Designing a nanobody against a cupin domain-containing protein

Our target is a cupin domain-containing protein, or possibly one domain of it: MTGYFGPIAKQTEKNKFFRQVLYTGKYAQLVVMCLQGGEEIGNEVHEKVDQFFRIEKGKAKFILNGKEEHLVKAEEAAIVPAGTYHNIINASKKEKLLLYTLYTPPNHPDGTVHKNKAEAEEAEKHEHAPKSGWAKIFG

Our starting binder is this nanobody: DVQLVESGGGLVQPGGSLRLSCAASESIANFLFLAWYRQGPGEQRELVAVILNDGDSGYADSVKGRFTISRDNAKNMVYLLMSNLRPEDTAVYYCNRLNVDPWGQGTQVTVSS

Modelled complex:
């Protein structure tokens, strides 16, 4: 089948993994995520990737460049442009945060599954933070 | 929640030095960013220094050449070595994971002649 055609809301709601890649194209990658209460994706930056998020269940606190905060609730969306340091935190201590995200262009190897946060941390422990956006953190 | 507890502040004369410490309640090895902030009287909290998990660091222009951030992942500690202190460095200093709740109580640094 060419591309992705699927019940994205249902797939997001049923996903139990911290991260699961559903589709990888040339210019777009669709990923579903589940964060437990109080979990976070962790601070990161994608120098050349814009990233779309859609919250299906729960509330996410977005922290951009270490200072700009946004609360994004179910049925709301966010776009984090390339070069922006960001952290996405489950704003509830009790409920799961269920979202899907689109990387443009792709960011993870096709078929990636991180069953929990610990697996994601292990996969990312050698990643670098490019310094091109450090002025945004201090500015 | 990761708890970060600051210590090492005090009263110091201009030109003096202090070393601030920050103890984490869990492993800091996987935190990409750790940072020191400060908040002077009536001011908003500002970022002073940041350090990455590979040891690379960055500083606000007002403290470059005078402050050094470091991390000891084995001890779960972050440090800020402050030299050549000035009255305008007077503030409550906070350790944080780049603006992530919760914040600690901070440690007061007072630089006065």
């Amino acid at each position: 089948m060419t591309g992705y055609f699927g019940p994205i809301a249902k797939q997001t709601e049923k996903n139990k993994f911290f991260r699961q890649v559903l589709y990888t194209g040339k210019y777009a990658q669709l990923v579903v995520m589940c964060l437990q209460g109080g979990e976070e994706i962790g601070n990161e930056v994608h120098e050349k990737v814009d990233q779309f998020f859609r919250i299906e269940k729960g509330k996410a606190k977005f922290i951009l460049n270490g200072k700009e905060e946004h609360l994004v609730k179910a049925e709301e969306a966010a776009i984090v442009p390339a070069g922006t340091y960001h952290n996405i935190i489950n704003a509830s201590k009790k409920e799961k945060l269920l979202l899907y995200t689109l990387y443009t262009p792709p960011n993870h190897p096709d078929g990636t599954v991180h069953k929990n946060k610990a697996e994601a941390e292990e996969a990312e422990k050698h990643e670098h933070a490019p310094k091109s956006g450090w002025a945004k953190i201090f500015g | 929640d990761v708890q970060l507890v600051e210590s090492g502040g005090g009263l110091v004369q201009p030109g003096g030095s202090l070393r601030l410490s920050c103890a984490a309640s869990e492993s800091i090895a996987n935190f990409l960013f750790l940072a020191w902030y400060r908040q002077g009287p009536g001011e908003q909290r500002e970022l002073v220094a940041v350090i990455l998990n590979d040891g690379d660091s960055g500083y606000a222009d007002s403290v470059k050449g005078r402050f050094t951030i470091s991390r000891d992942n084995a001890k779960n500690m972050v440090y800020l070595l402050m030299s050549n202190l000035r009255p305008e460095d007077t503030a409550v200093y906070y350790c944080n994971r780049l603006n992530v709740d919760p914040w600690g109580q901070g440690t007061q640094v007072t630089v006065s002649s």

The site has a hydrophobic helical patch, target W134, I137 and F138, covered by the binder's F33, L47, V50 and L52. The binder's CDR3 meets strands and loops, where its R97 and D101 form salt bridges with target E40 and K61. Numbering runs sequentially along each chain, without an antibody scheme. All the structures and outcomes here are computed predictions, and none is a measurement.

1. We begin with R97K and N99H, a pair predicted to be neutral. Lysine keeps arginine's salt bridge to target E40 and its backbone hydrogen bond to N43. Histidine spreads over target I63, K67 and E69 but gives up a hydrogen bond to the G66 backbone, which the binder's Y37 now engages. The starting design remains the current lead.

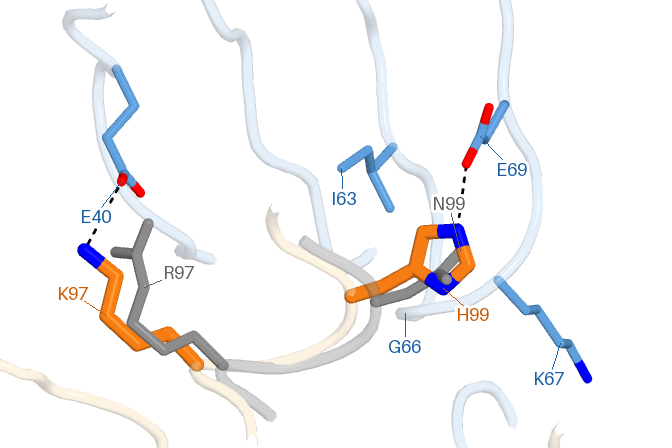
N99H and R97K are shown with target E40, I63, G66, K67 and E69, with old side chains gray, new ones orange and target residues blue. In every panel, a dashed line is a polar contact in that particular model; some don't hold up in repeat predictions, and the text doesn't count them.

2. Now N99H comes with L52H, and predicted binding is much stronger. In CDR2, H52 keeps leucine's contacts with target A129 and W134, reaches H128 and hydrogen-bonds to the E127 backbone. The binder's H99 sits as in the previous trial. That comparison points toward position 52, where a polar ring may suit the target loop, but neither change is tested alone. Both enter the current lead.

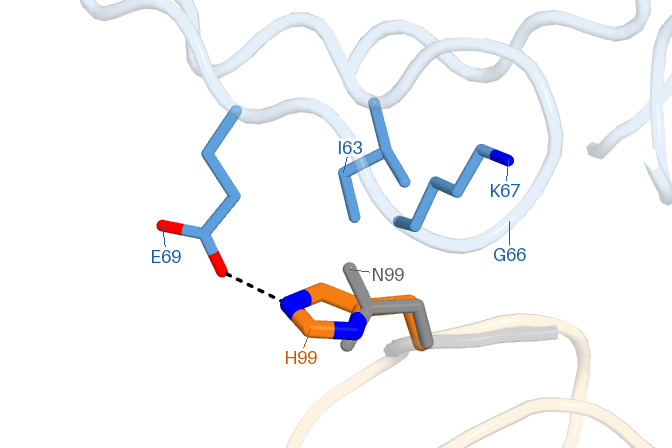
N99H is shown beside target I63, G66, K67 and E69.

3. With F33Q and G58V, the modelled interface deteriorates sharply. Beforehand, F33 in CDR1 lies against target N43, E44, Y85 and W134, while G58 in CDR2 only grazes W134 and F138. The variant cannot be placed reliably, so we have no new contacts to inspect. Losing the aromatic ring could be responsible, as could adding bulk at the glycine.

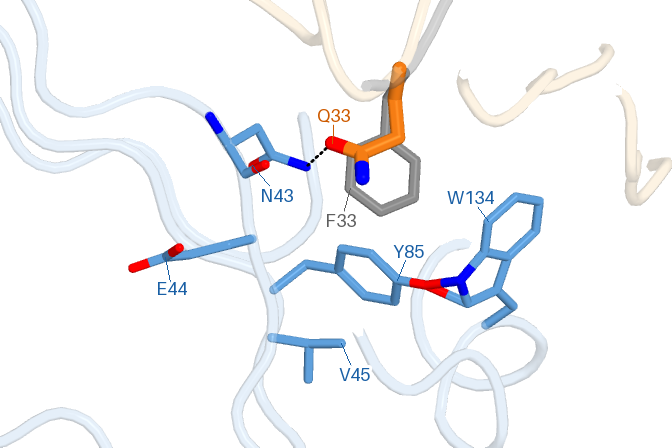
F33Q is shown with target N43, E44, Y85 and W134.

4. N30F and V100I together leave predicted binding about the same. In CDR1, phenylalanine retains the contact with target E121 and adds K125. In CDR3, valine rests on target I89, whereas isoleucine only brushes it and its neighbours. A gain may offset a loss, or neither may matter much. Neither change is kept.

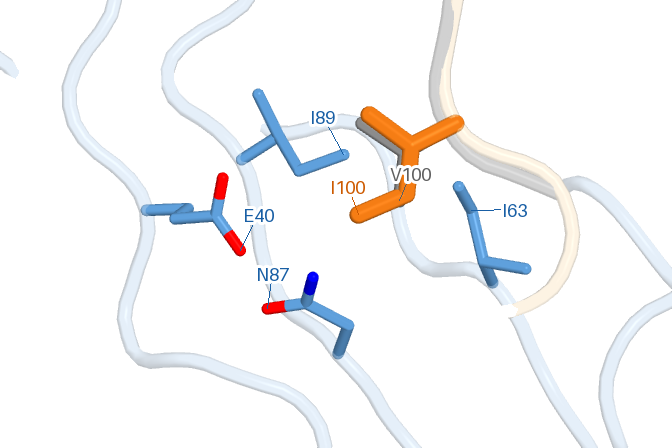
V100I appears among target E40, I63, N87 and I89.

5. The combination of F33L and G58L is predicted to be deleterious. The binder's L33 still meets target Y85 and W134 and adds I137, but loses N43 and E44. Its L58 settles against target W134 and F138, while the adjacent S57 loses a backbone hydrogen bond to W134. The added hydrophobic contact apparently fails to cover these losses, though we cannot separate the two changes.

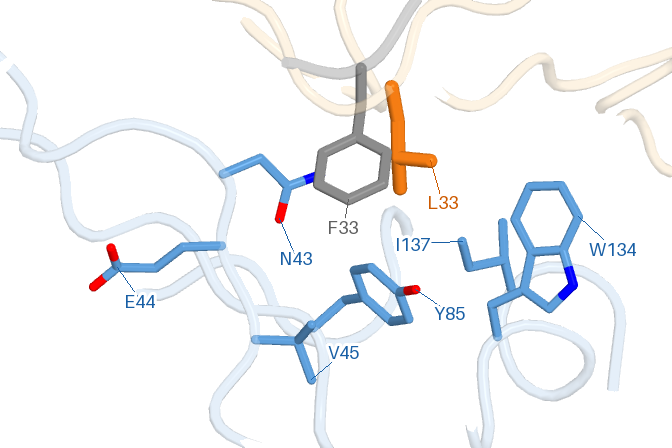
F33L is drawn with target N43, E44, Y85, W134 and I137.

6. Next comes H52N alone, and predicted binding is essentially unchanged. Asparagine stays against target A129 and W134 but lacks histidine's contact with H128 and its hydrogen bond to the E127 backbone. Those interactions therefore look dispensable, although a new backbone hydrogen bond from the binder's L98 to target N43 may compensate. The current lead keeps H52.

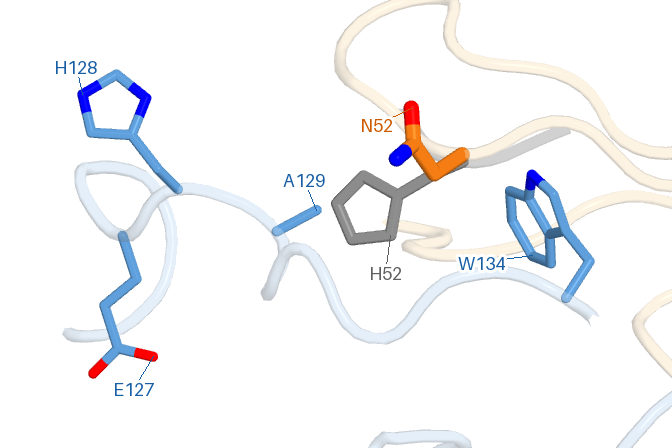
H52N is shown near target E127, H128, A129 and W134.

7. For H99W, predicted binding is weaker. Like histidine, tryptophan in this CDR3 position touches target I63, G66, K67 and E69 and hydrogen-bonds to E69. The contacts do not explain the decline; perhaps the larger ring is harder to accommodate.

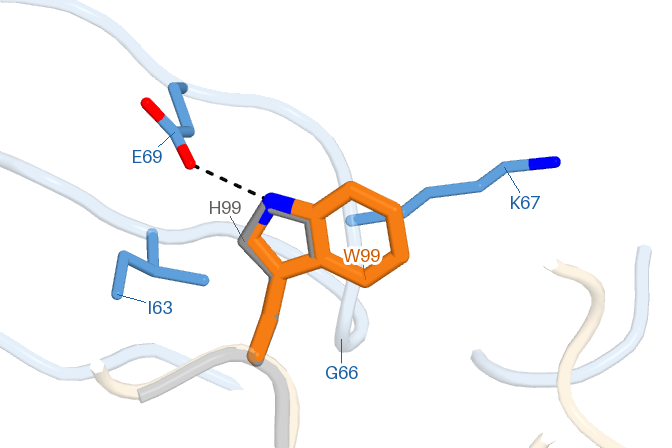
H99W appears alongside target I63, G66, K67 and E69.

8. One residue away, L98H is predicted to be strongly deleterious. Leucine touches target N43, G66 and I137, linking the hydrophobic patch to the rest of the site. With histidine, no dependable bound arrangement emerges. A plausible reading is that this spot needs a nonpolar side chain, since burying a polar ring without partners is costly.

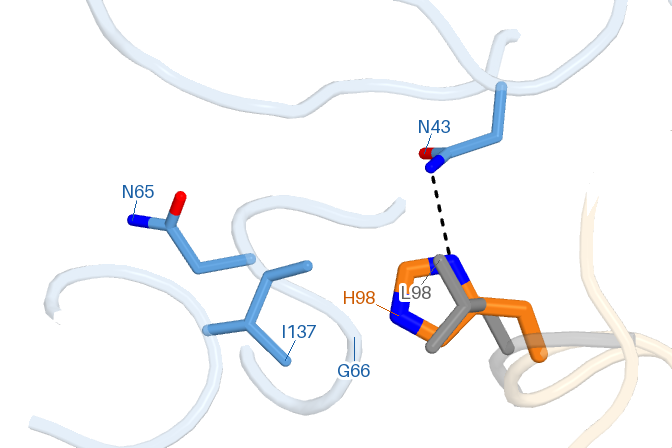
L98H is shown with target N43, N65, G66 and I137.

9. With L32S in CDR1, the modelled interface improves. Leucine makes only glancing contact with target N43, E124, K125 and E127, and serine merely skims N43. No new contact accounts for the gain, but a small polar residue may suit these largely charged surroundings better than an underused hydrophobic one. S32 joins the current lead.

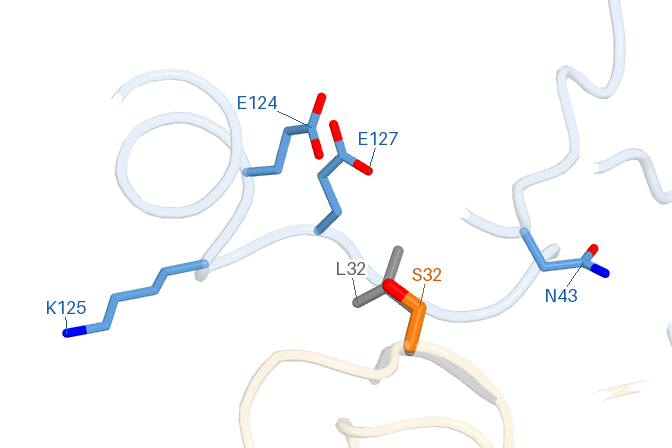
L32S is drawn near target N43, E124, K125 and E127.

10. Y59T, in CDR2, is predicted to be neutral. Tyrosine and threonine both sit at the fringe of target F138, which suggests that the ring contributes little to the interface. The change is not carried forward.

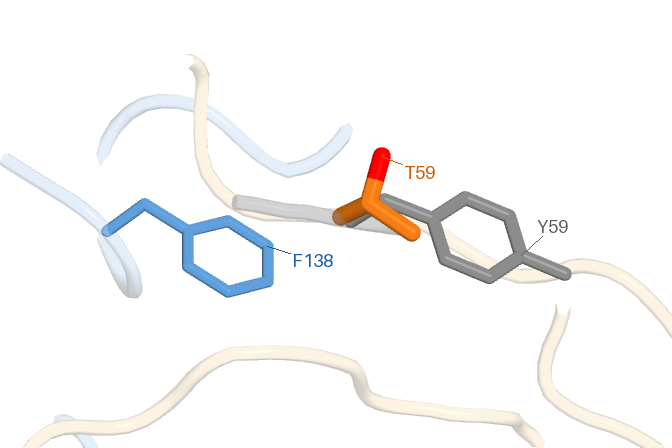
Y59T is shown beside target F138.

11. When Y59Q is paired with H99R, predicted binding is much weaker. Binder position 59 still scarcely reaches target F138. Arginine keeps histidine's packing partners, forms a salt bridge with target E69 and hydrogen-bonds to the K67 backbone. These attractive-looking contacts do not explain the result. Confining a long, flexible side chain may be costly, but Y59Q could also contribute.

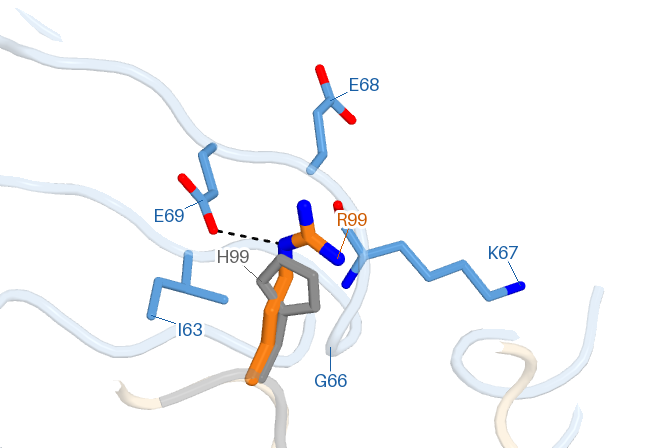
H99R appears with target I63, G66, K67, E68 and E69.

12. Here we have D54N with H99Q, and the modelled interface deteriorates markedly. In CDR2, D54 lies against target H128 and hydrogen-bonds to the A129 backbone; asparagine loses both interactions and simply rests on A129. The binder's D56 also loses contact with target W134. Glutamine at 99 reproduces histidine's contacts, so the visible losses are in CDR2, though either change could matter.

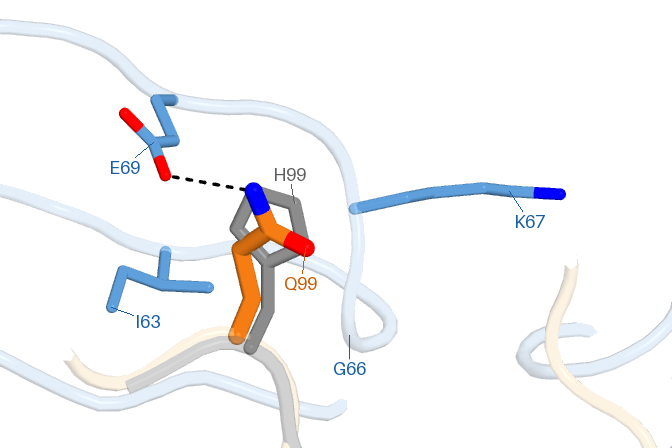
H99Q is shown among target I63, G66, K67 and E69.

13. D54Y together with G58Q is predicted to be highly deleterious. Tyrosine hydrogen-bonds to target H128 but loses the bond to the A129 backbone. Glutamine adds hydrogen bonds to target Y85 and the backbones of A135 and I137. Elsewhere, the binder's D1, N30 and V50 lose their respective contacts with target K93, E121 and W134. The larger side chains may shift the whole binder, gaining local bonds at the expense of overall fit.

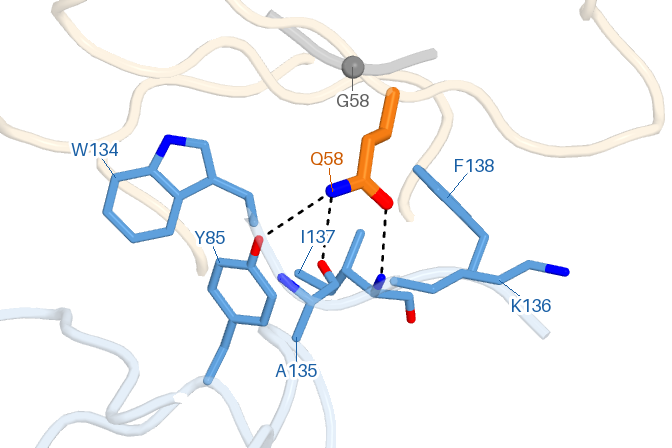
G58Q is drawn with target Y85, W134, A135, I137 and F138.

14. With Y59A and H99G, predicted binding is stronger. Alanine, like tyrosine, hardly reaches target F138. Glycine surrenders histidine's packing and its hydrogen bond to target E69, leaving only faint contact with I63, G66 and E69. The contacts offer no explanation; glycine may relieve crowding or let CDR3 bend more easily, but neither change is isolated. Both pass into the current lead.

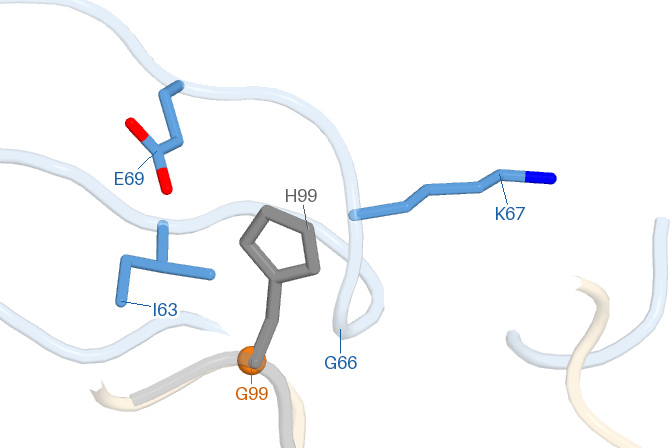
H99G is shown beside target I63, G66, K67 and E69.

15. S32L and D56N leave the modelled interface about as good as before. The restored leucine lightly touches target N43, E124 and E127. In CDR2, asparagine keeps aspartate's contacts with target A129 and W134 and adds a hydrogen bond to W134. Since serine outperforms leucine in trial 9, the two changes may cancel. The current lead stands.

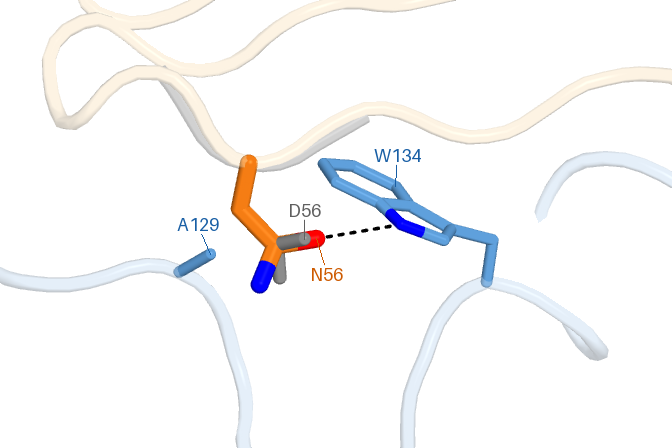
D56N appears with target A129 and W134.

The best design overall comes from trial 14. It differs from the start by L32S, L52H, Y59A and N99G, its predicted binding is much stronger, and its interface is modelled with confidence.

Here is its sequence: DVQLVESGGGLVQPGGSLRLSCAASESIANFSFLAWYRQGPGEQRELVAVIHNDGDSGAADSVKGRFTISRDNAKNMVYLLMSNLRPEDTAVYYCNRLGVDPWGQGTQVTVSS

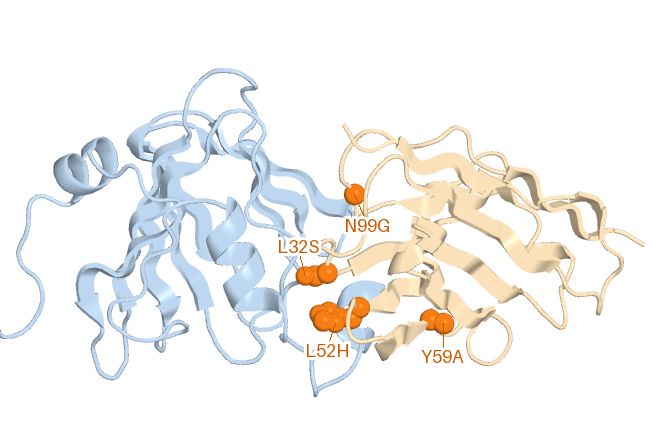
The whole final complex is shown with the target pale blue, the binder pale orange and the side chains that differ from the start as orange spheres.

So what does this target want? The predictions favor hydrophobic cover for target W134, I137 and F138, supplied by the binder's F33, L47, V50 and L98. The clearest case is leucine at 98; support for an aromatic ring at 33 comes only from paired changes. Around that core, they favor histidine or asparagine at binder position 52, and probably aspartate at 54, facing target H128 and A129. Salt bridges from the binder's D1, R97 and D101 to target K93, E40 and K61 remain in the best design, though their individual value is untested.

Elsewhere on the binder, the predictions lean toward small residues: serine at 32, glycine at 58, and alanine at 59 together with glycine at 99. They argue against histidine at 98 and tryptophan at 99 and, less certainly, against arginine or glutamine at 99 and added bulk at 58. Preserving the core's fit appears to serve this target better than adding contacts around it.